Mutational analysis of a nanobody modelled against a DUF3024 protein

The target is a bacterial protein containing DUF3024, a domain of unknown function, and the sequence used may represent only one domain of it. The binding site lies mostly on beta strands, with some neighbouring loops, and mixes acidic, aliphatic and aromatic side chains. The binder is a nanobody of 119 residues. All structures and binding effects described here are computed rather than measured.

Target sequence: MATKANIKIRDFSDTDVWTVRQTLDERWGKDKTDIQLADVEVRLRSADRELSTCPALFWEYKDSNFVIFKIGRSTYKTQFYYKGRDQYGTEVPSFDNVLDCIVTVLQVHADLERDKAQQSE

Starting nanobody: QVQLQESGGGLVQAGGSLRLSCAASGILFSNVNVAWYRQTPGKQRERIAIILTSGKIEYVDSVKGRFTISRDDAKNTMYLQMNSLIPEDTAVYYCNLSLPFVNIRVKFWGRGTQVTVSS

Folding the sequences together gives this model.
């Protein structure tokens, strides 16, 4: 098996995980989400022919699945998937810290929930 | 939490059959791609069978006609029926779920189950 020289993408730090845990607890309460480590396969640049495996944090809340993944030493991206169908990201292409990353994705999700509630009832 | 648990591995003589099972929890099973992979020491993990969310089923050539992947969404369980086993099928078999996000694939793995085919 050939192992190519990889960009050094370290796993999430304990501080990163703690920041995500605290932010989720503040947003939705303790014991409402369970953070799971996952792998994401992603094309880091649009011209790349190979997918890269990046560390990710994954959680569920009600009808939504969220992912935060690292694409560099201190570079984070995020998106969520709503009702098994619709996929949402943020307008910011990447973040240089995990706190801004999670706060932003949760705000996009909160805005979506507000808009859906008004349209449905 | 997404959890995957394989069972059904073991030792079998060439020409024999095994059925592997993989129970999943913590995710809507019908909304994901489900797959079986296998890995021998020193080689990359190989996808051998997959059921896409569309229902389409694909196999690699080395197992076509001998292996059958299936799933039971009511039990949140998938299966791999392995017939006409040969020693080259000896490997650790992993079940896999993947979420088909745009531009990324989020993958979850089981712990693996050993299948050993003796001559």
């Amino acid at each position: 098996m050939a192992t190519k020289a990889n960009i050094k993408i370290r796993d999430f730090s304990d501080t990163d995980v703690w920041t995500v845990r605290q932010t989720l607890d503040e947003r939705w309460g303790k014991d409402k989400t369970d953070i799971q480590l996952a792998d994401v396969e992603v094309r880091l640049r649009s011209a790349d022919r190979e997918l890269s495996t990046c560390p990710a944090l994954f959680w569920e809340y009600k009808d939504s699945n969220f992912v935060i993944f690292k694409i560099g030493r201190s570079t984070y991206k995020t998106q969520f998937y709503y009702k098994g169908r619709d996929q949402y990201g943020t307008e910011v292409p990447s973040f240089d810290n995990v706190l801004d990353c999670i706060v932003t994705v949760l705000q996009v999700h909160a805005d979506l929930e507000r808009d859906k509630a008004q349209q449905s009832e | 939490q997404v959890q995957l648990q394989e069972s059904g591995g073991g030792l079998v003589q060439a020409g024999g059959s095994l059925r592997l099972s993989c129970a999943a929890s913590g995710i809507l099973f019908s909304n994901v791609n489900v797959a079986w992979y296998r890995q021998t020491p020193g080689k990359q993990r190989e996808r051998i069978a997959i059921i896409l969310t569309s229902g389409k089923i694909e196999y690699v050539d080395s197992v076509k006609g001998r292996f059958t992947i299936s799933r039971d969404d009511a039990k949140n369980t998938m299966y791999l029926q392995m017939n006409s086993l040969i020693p080259e099928d000896t490997a650790v078999y992993y079940c896999n779920l993947s979420l088909p996000f745009v531009n990324i694939r989020v993958k979850f793995w089981g712990r693996g189950t050993q299948v050993t085919v003796s001559s």

Numbering is sequential along each chain and follows no antibody scheme. In the starting model, the nanobody meets the target mainly through its third hypervariable loop, CDR3. The backbones of binder R105 and K107 hydrogen bond to target E41 and D39, like adjacent strands of a sheet, while the nanobody's N-terminus rests against target Q36. Every mutation below is in the binder, and each variant is compared with its parent, the best design up to that point.

1. The first variant changes F to T at position 108 in CDR3, where the phenyl ring lies against target Q36, A38 and F58. The main point about this mutation is that it is predicted to weaken the interaction, and the parent is kept. No reliable binding pose emerges, so new contacts cannot be assigned. A short, polar threonine probably cannot cover the surface that the ring occupied.

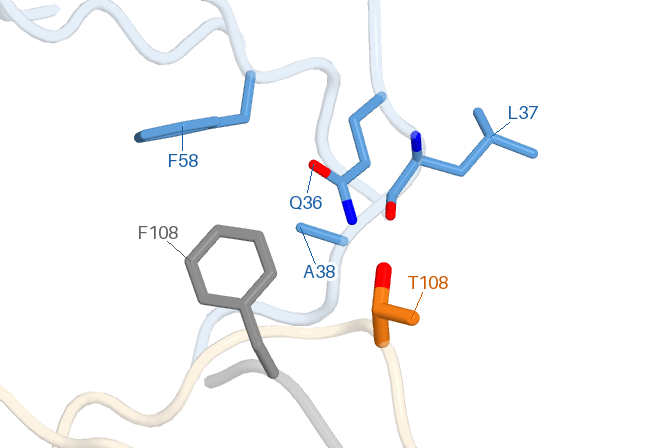
F to T at position 108, overlaid on the parent's pose near target Q36, L37, A38 and F58, with the old side chain gray, the new one orange and target residues blue. The close-ups each come from a single predicted structure, whose polar contacts are dashed; a bond that most other predictions lack is treated as absent in the text.

2. V to P at position 102 replaces a CDR3 valine that rests on target Q87. The computed verdict is a large gain, and this variant becomes the parent. The proline lies against target Y81 and R85, and its backbone hydrogen bonds to Y81. The adjacent binder F101 gains contact with target F58, N65 and G84, although binder I104 leaves target Q79. Proline restricts backbone rotation, so it plausibly holds the loop in a shape that seats its aromatic neighbour.

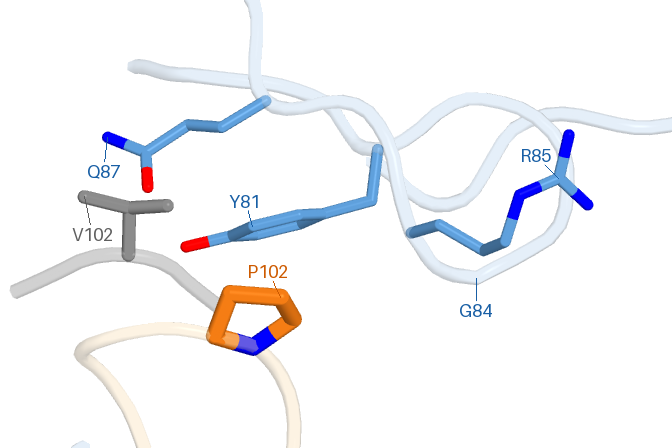
V to P at position 102, with target Y81, G84, R85 and Q87.

3. This variant combines I to L at position 104, K to P at position 107 and F to E at position 108. In the parent, I104 touches target V40, V42 and Y81, K107 pairs with the backbone of target D39 and forms a salt bridge to target E41, and F108 covers target Q36, A38 and F58. Predicted binding moves sharply downward, and the parent stays. The model finds no dependable pose. No mutation is isolated, but proline lacks the amide hydrogen used in strand pairing, and glutamate would put a charge on a largely nonpolar patch.

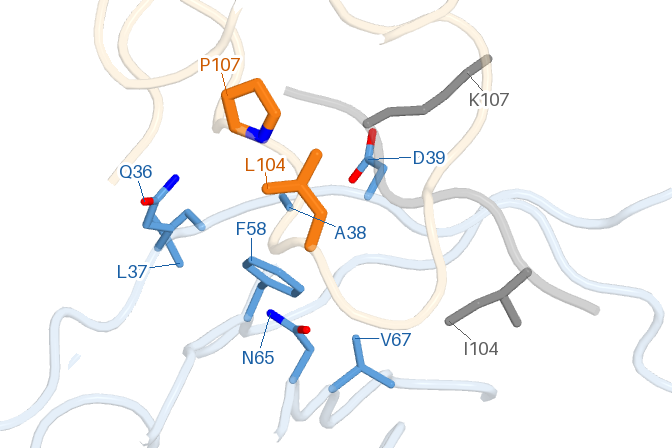
I to L at position 104 and K to P at position 107, overlaid on the parent's pose near target A38, D39, F58, N65 and V67.

4. F to Y at position 108 adds a hydroxyl to the ring that contacts target Q36, A38 and F58. This mutation is predicted to weaken the interaction greatly, and it is discarded. The pose is too uncertain for contacts to explain the result. Aromatic character alone is evidently insufficient, perhaps because the hydroxyl finds neither room nor a hydrogen-bonding partner.

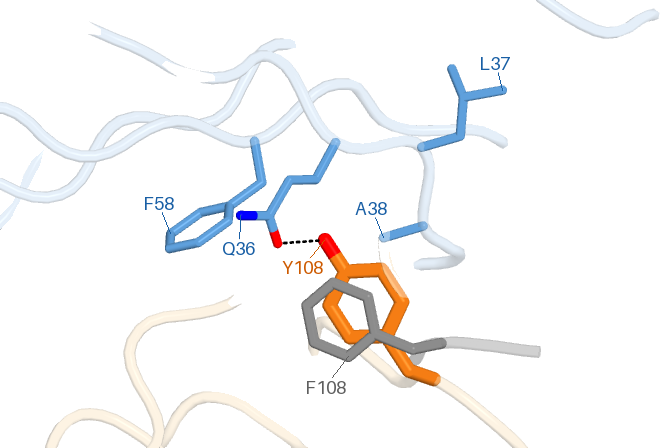
F to Y at position 108, with target Q36, L37, A38 and F58.

5. L to Y at position 99 alters a CDR3 residue that only grazes target F58. The calculation returns a gain, and the tyrosine is carried forward. It now sits against F58, while binder V106 gains contact with target V40 and binder F108 with target L37. The larger, flatter side chain probably reaches the target's aromatic ring more readily than leucine does.

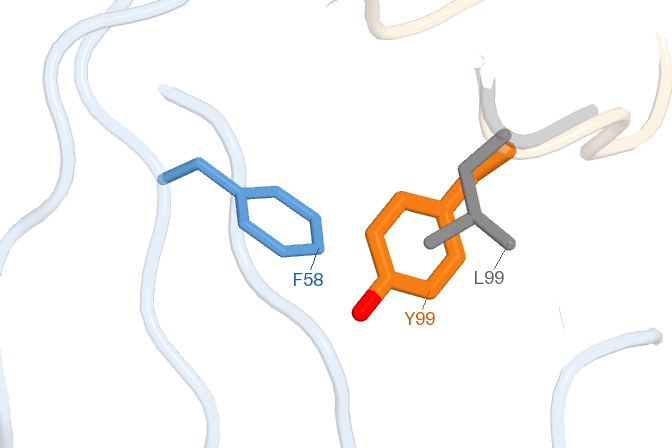
L to Y at position 99, beside target F58.

6. F to L at position 101 replaces the CDR3 ring that spans target F58, N65, Y81 and G84. The predicted direction is steeply downward, so phenylalanine stays. Leucine still touches target Y81 and G84 but no longer reaches F58 or N65. It is hydrophobic, yet apparently too small to bridge the two sides of this site.

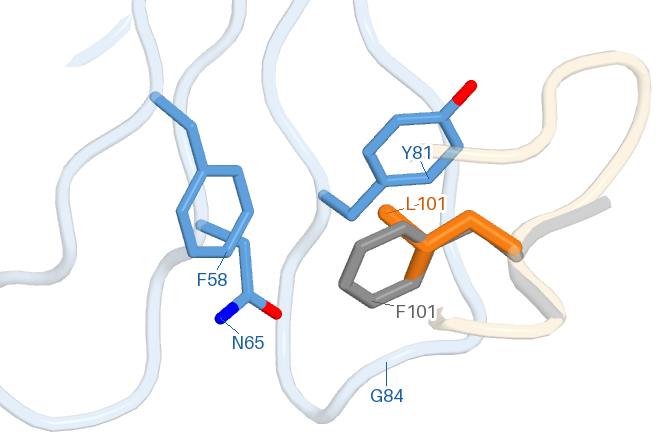
F to L at position 101, with target F58, N65, Y81 and G84.

7. P to I at position 102 exchanges the residue that lies on target Y81 and R85 and hydrogen bonds to Y81. The interaction is expected to become much weaker, and the parent is retained. The pose shifts, and isoleucine rests on target Q87, as the original valine did. Binder F101 moves from target G84 toward V67 and F80, and binder N103 loses its hydrogen bond to target Q87. This suggests that proline contributes a loop geometry which hydrophobic bulk cannot supply.

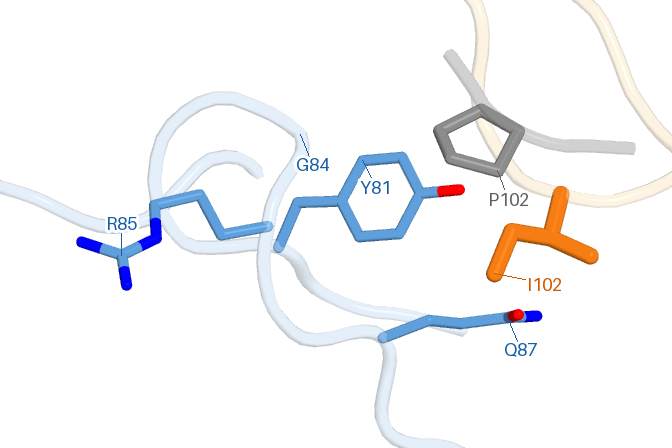
P to I at position 102, with target Y81, G84, R85 and Q87.

8. Y to K at position 99 substitutes a flexible, charged chain for the ring against target F58. The modelled result is a loss, and tyrosine is kept. Lysine still touches F58, but the loop's other contacts rearrange. Binder N103 trades its hydrogen bond to target Q87 for bonds to Q79 and Y81, binder P102 loses its bond to Y81, and binder I104 exchanges target V40 for V67. A rigid ring may support the loop better than lysine can.

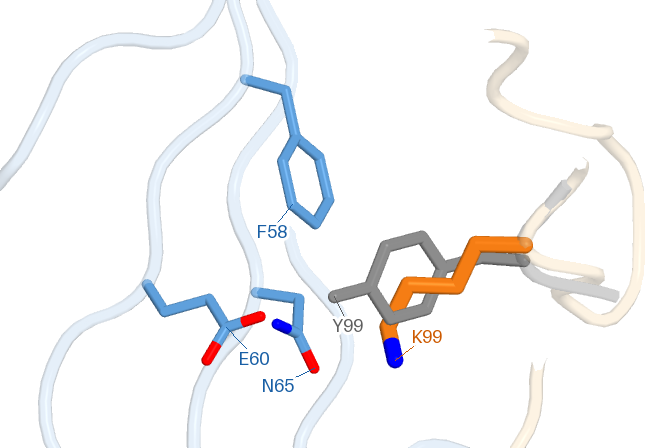
Y to K at position 99, with target F58, E60 and N65.

9. K to R at position 107 alters the residue that pairs with the backbone of target D39 and forms a salt bridge with target E41. Computed binding moves upward, making this variant the parent. Arginine preserves the backbone pairing, lies along both D39 and E41, and forms salt bridges with each. The benefit could come from its broad guanidinium group sharing charge between the acids, from fuller packing against them, or from both.

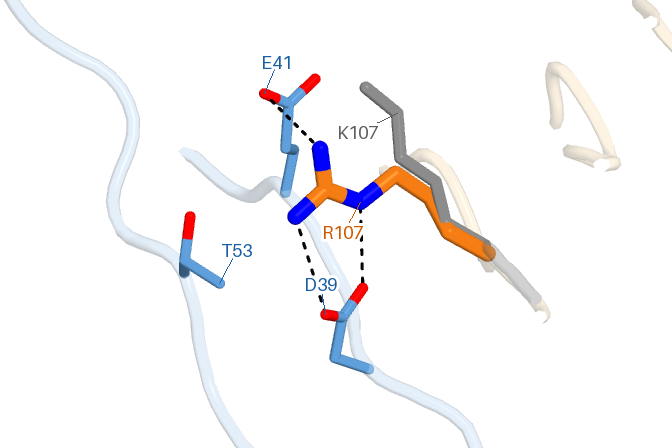
K to R at position 107, with target D39, E41 and T53.

10. R to I at position 105 replaces a CDR3 residue that engages target E41 through both backbone pairing and a salt bridge. The prediction is a much weaker interaction, and arginine remains. Isoleucine keeps the backbone bond but cannot form the salt bridge. Binder I104 also loses target V40 and F69, and binder R107 no longer lies against target D39. The cost may therefore reflect disturbed packing along the strand as well as the missing charge.

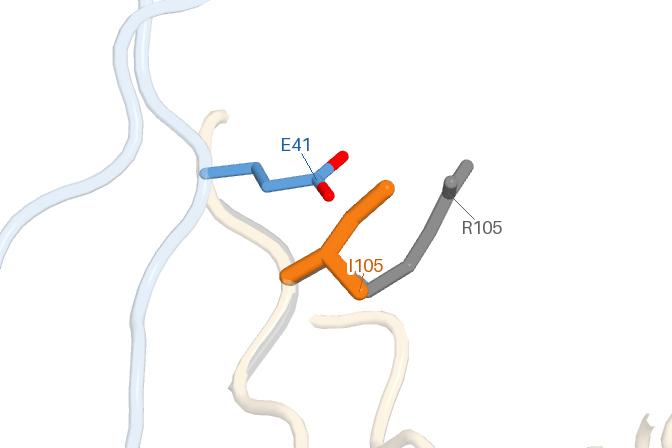
R to I at position 105, beside target E41.

11. F to L at position 101 is now tested in the parent carrying R107, where the ring still touches target F58, N65, Y81 and G84. The computed verdict is a loss, milder than before, and the parent is unchanged. Leucine again keeps only Y81 and G84. Seeing the same pattern in a second background supports the inference that this position must reach across to target F58 and N65.

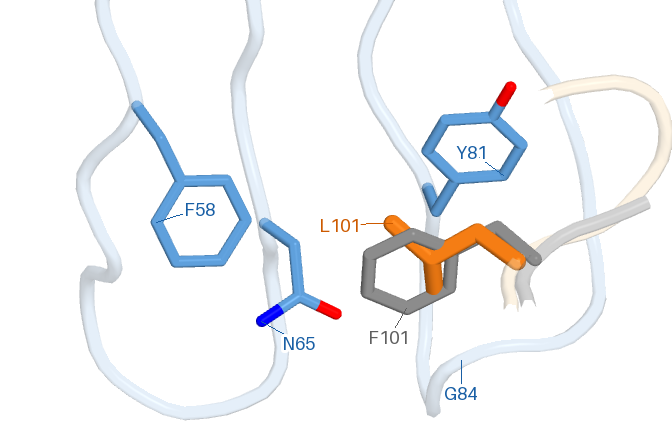
F to L at position 101 in the R107 background, with target F58, N65, Y81 and G84.

12. F to M at position 101 puts a flexible, sulfur-containing chain in place of the ring among target F58, N65, Y81 and G84. Predicted binding falls steeply, and the mutation is dropped. Methionine retains only target Y81. The hydrogen bonds from binder Y99 to target E60 and from binder P102 to target Y81 also disappear. Length apparently cannot substitute for a flat ring, which may help to position its neighbours too.

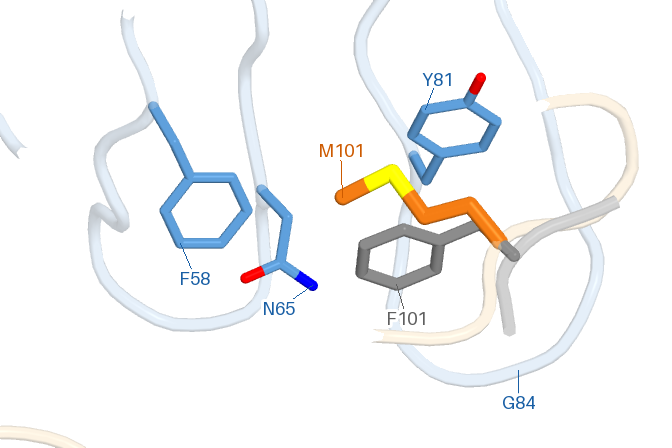
F to M at position 101, with target F58, N65, Y81 and G84.

13. This variant joins F to M at position 101, I to L at position 104 and R to S at position 105. In the parent, F101 spans target F58, N65, Y81 and G84, I104 touches target V40, V42, F69 and Y81, and R105 bonds to target E41. Together the mutations are predicted to weaken the interaction greatly, and none is kept. Methionine lies on target N65, V67, Q79 and Y81, leucine on target V40, F69 and Q79, and serine only brushes the strand, without the bonds to E41. Methionine was already costly alone, but each mutation's share here is unknown.

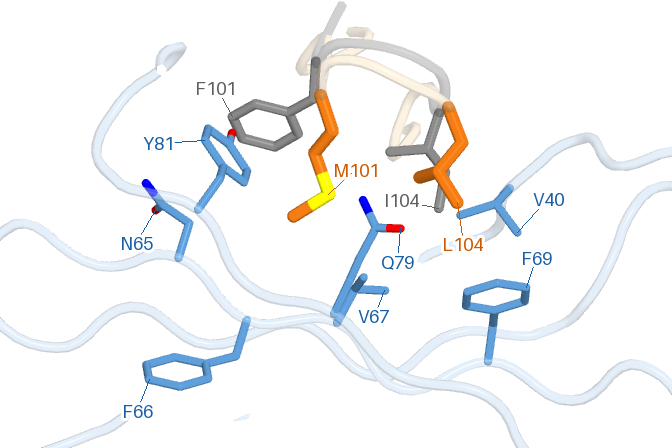
I to L at position 104 and F to M at position 101, with target V40, N65, V67, F69, Q79 and Y81.

14. Here N to I at position 31 in CDR1 accompanies S to G at position 98 and R to L at position 107 in CDR3. Neither N31 nor S98 touches the target consistently, whereas R107 forms salt bridges with target D39 and E41. The calculation gives a gain, and all three mutations pass into the new parent. Positions 31 and 98 still make no stable contact, while leucine keeps the backbone pairing and lies against both acids without salt bridges. Binder Y99 loses target F58, and the N-terminus loses some contact with target D34 and Q36. These contacts do not explain the gain, and no single mutation can be credited, but a charge at position 107 appears dispensable in this background.

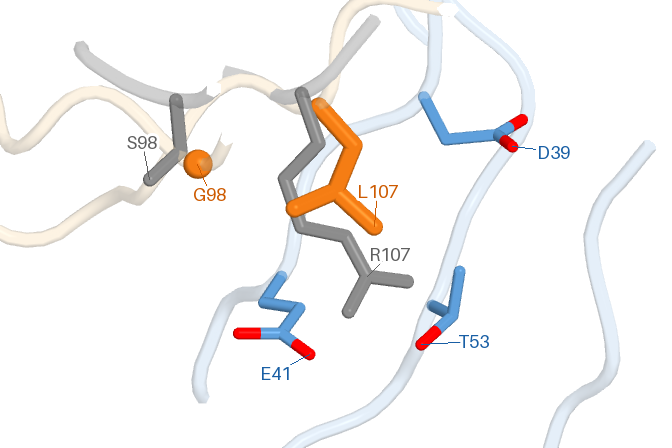
R to L at position 107 and S to G at position 98, with target D39, E41 and T53.

15. This variant combines N to M at position 103, I to L at position 104 and F to W at position 108, all in CDR3. In the parent, N103 hydrogen bonds to target Q87, I104 touches target V42 and Y81, and F108 lies on target F58. The modelled direction is strongly downward, so the parent stands. Methionine makes only glancing contacts, leucine lies on target V40, V42, F69 and Q79, and tryptophan keeps F58 while hydrogen bonding to target Q36. Binder R105 also regains a salt bridge to target E41. The lost asparagine bond or the bulkier ring may outweigh these additions, though their effects cannot be separated.

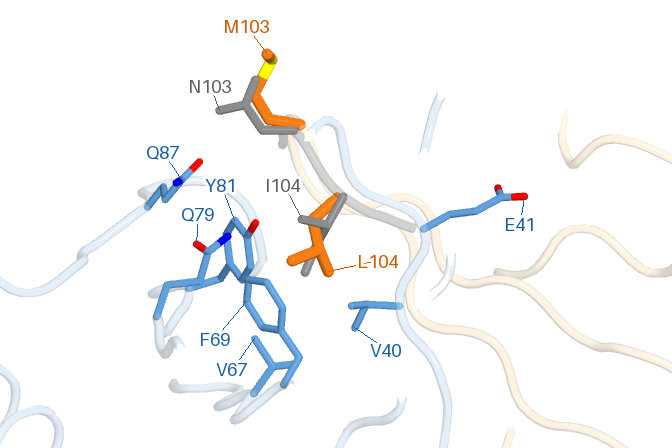
I to L at position 104 and N to M at position 103, with target V40, E41, F69, Q79, Y81 and Q87.

16. I to L at position 104 is next made alone, at the residue touching target V42 and Y81. It is predicted to leave the interaction essentially unchanged, and isoleucine is retained. Leucine keeps those contacts and adds target V40 and F69. Binder N103 switches its hydrogen bonding from target Q87 to Q79 and Y81, and binder P102 loses its bond to Y81. This hydrophobic patch seems to accept either isomer, which suggests that the other mutations drove the losses in the earlier combinations.

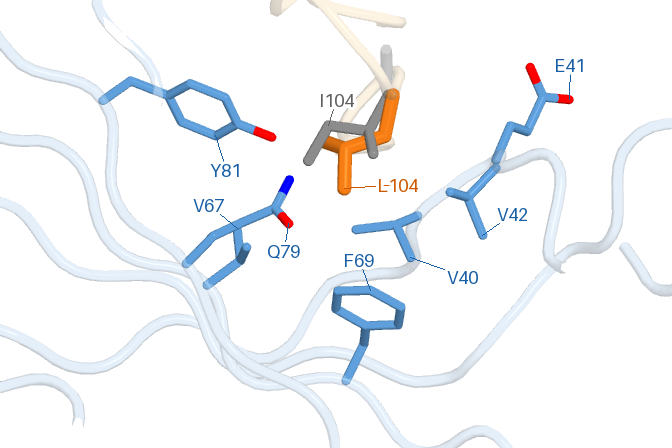
I to L at position 104, with target V40, V42, F69, Q79 and Y81.

17. F to S at position 101 is combined with R to E at position 105 and L to I at position 107. In the parent, F101 covers target F58, N65, Y81 and G84, while R105 and L107 pair with the backbone of target E41 and D39. The computed verdict is a large loss, and the variant is set aside. No credible pose remains to analyse. Removing the ring and placing a negative charge beside target E41 are both plausible causes, and the effect of isoleucine is unresolved.

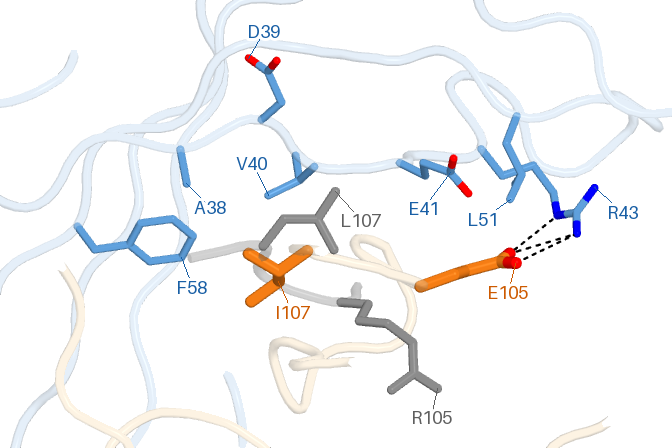
L to I at position 107 and R to E at position 105, with target D39, V40, E41, R43 and F58.

18. P to A at position 102 removes the ring that lies against target Y81 and R85. Predicted binding drops sharply, and proline stays. Alanine rests on target Q87 and lacks the backbone bond to Y81. Binder F101 leaves target G84 for V67, Q79 and F80, and binder N103 loses its bond to Q87. Since alanine, valine and isoleucine all adopt a similar arrangement despite their different sizes, the backbone constraint of proline is the likeliest source of its advantage.

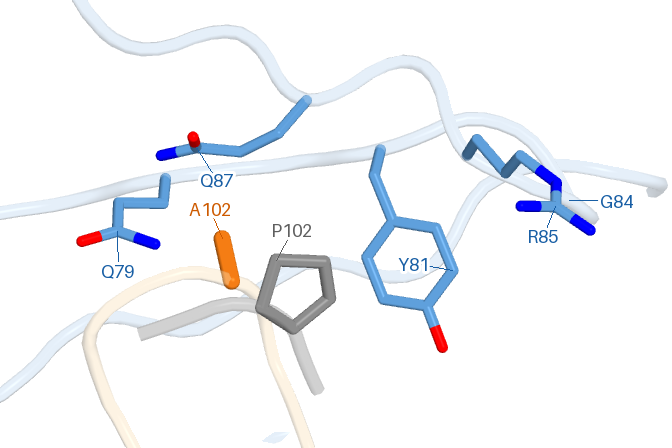
P to A at position 102, with target Q79, Y81, G84, R85 and Q87.

19. F to Y at position 101 adds a hydroxyl to the ring among target F58, N65, Y81 and G84. The interaction is expected to stay about the same, and the parent is kept. Tyrosine reproduces the contacts of phenylalanine, although binder V106 loses target F58. This site seems to need an aromatic ring while leaving room for a hydroxyl, in contrast to position 108.

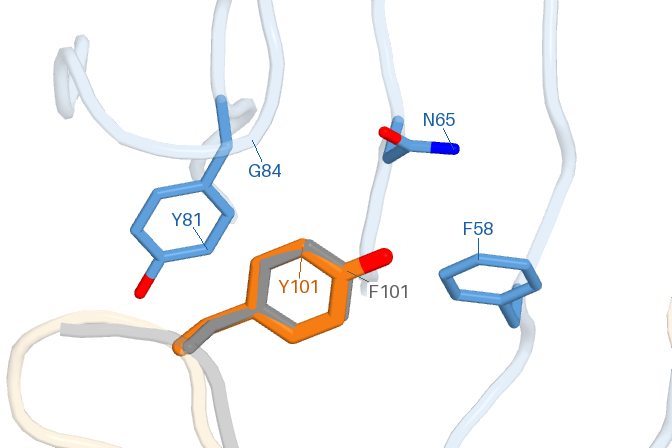
F to Y at position 101, with target F58, N65, Y81 and G84.

The best design overall is variant 14, which is predicted to bind far better than the starting nanobody and has a confidently modelled interface. Relative to the start, it carries N to I at position 31, S to G at position 98, L to Y at position 99, V to P at position 102 and K to L at position 107. Framework residues supplement CDR3, with binder Q1 and V2 at target D34 and Q36, binder Q44 against target K8, and binder W109 hydrogen bonded to target D39.

Final nanobody: QVQLQESGGGLVQAGGSLRLSCAASGILFSIVNVAWYRQTPGKQRERIAIILTSGKIEYVDSVKGRFTISRDDAKNTMYLQMNSLIPEDTAVYYCNLGYPFPNIRVLFWGRGTQVTVSS

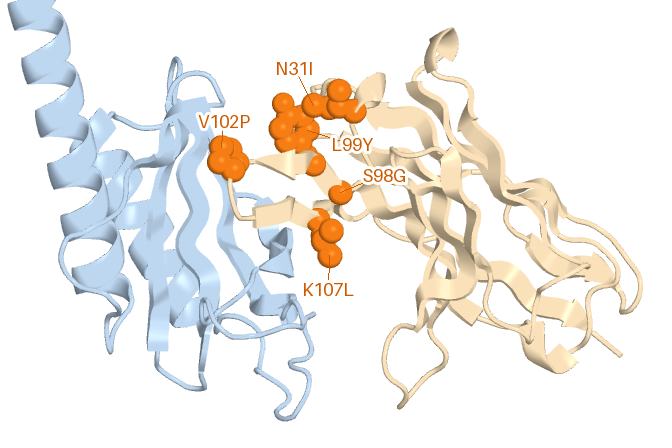
The whole final complex, with the target pale blue, the binder pale orange and the side chains that differ from the start shown as orange spheres.

For this target, the predictions favor a CDR3 that pairs with the strand carrying target D39 and E41 and presents nonpolar side chains around target F58 and Y81. They favor phenylalanine or tyrosine at binder position 101, proline at 102, isoleucine or leucine at 104, and phenylalanine at 108. Tyrosine is preferred at 99, although its contact with target F58 does not persist. Binder positions 105 and 107 supply the backbone pairing. Arginine is favored at 105, even though its salt bridge is absent from the final model, while 107 accommodates arginine or, alongside the mutations at 31 and 98, leucine.

The same predictions argue against nonaromatic residues at 101, replacement of the proline at 102, lysine at 99, isoleucine at 105, and threonine or tyrosine at 108. Proline at 107, glutamate at 105 or 108, serine at 105, methionine at 103 and tryptophan at 108 are also suspect, but they appear only in combinations, so the evidence against each is weaker.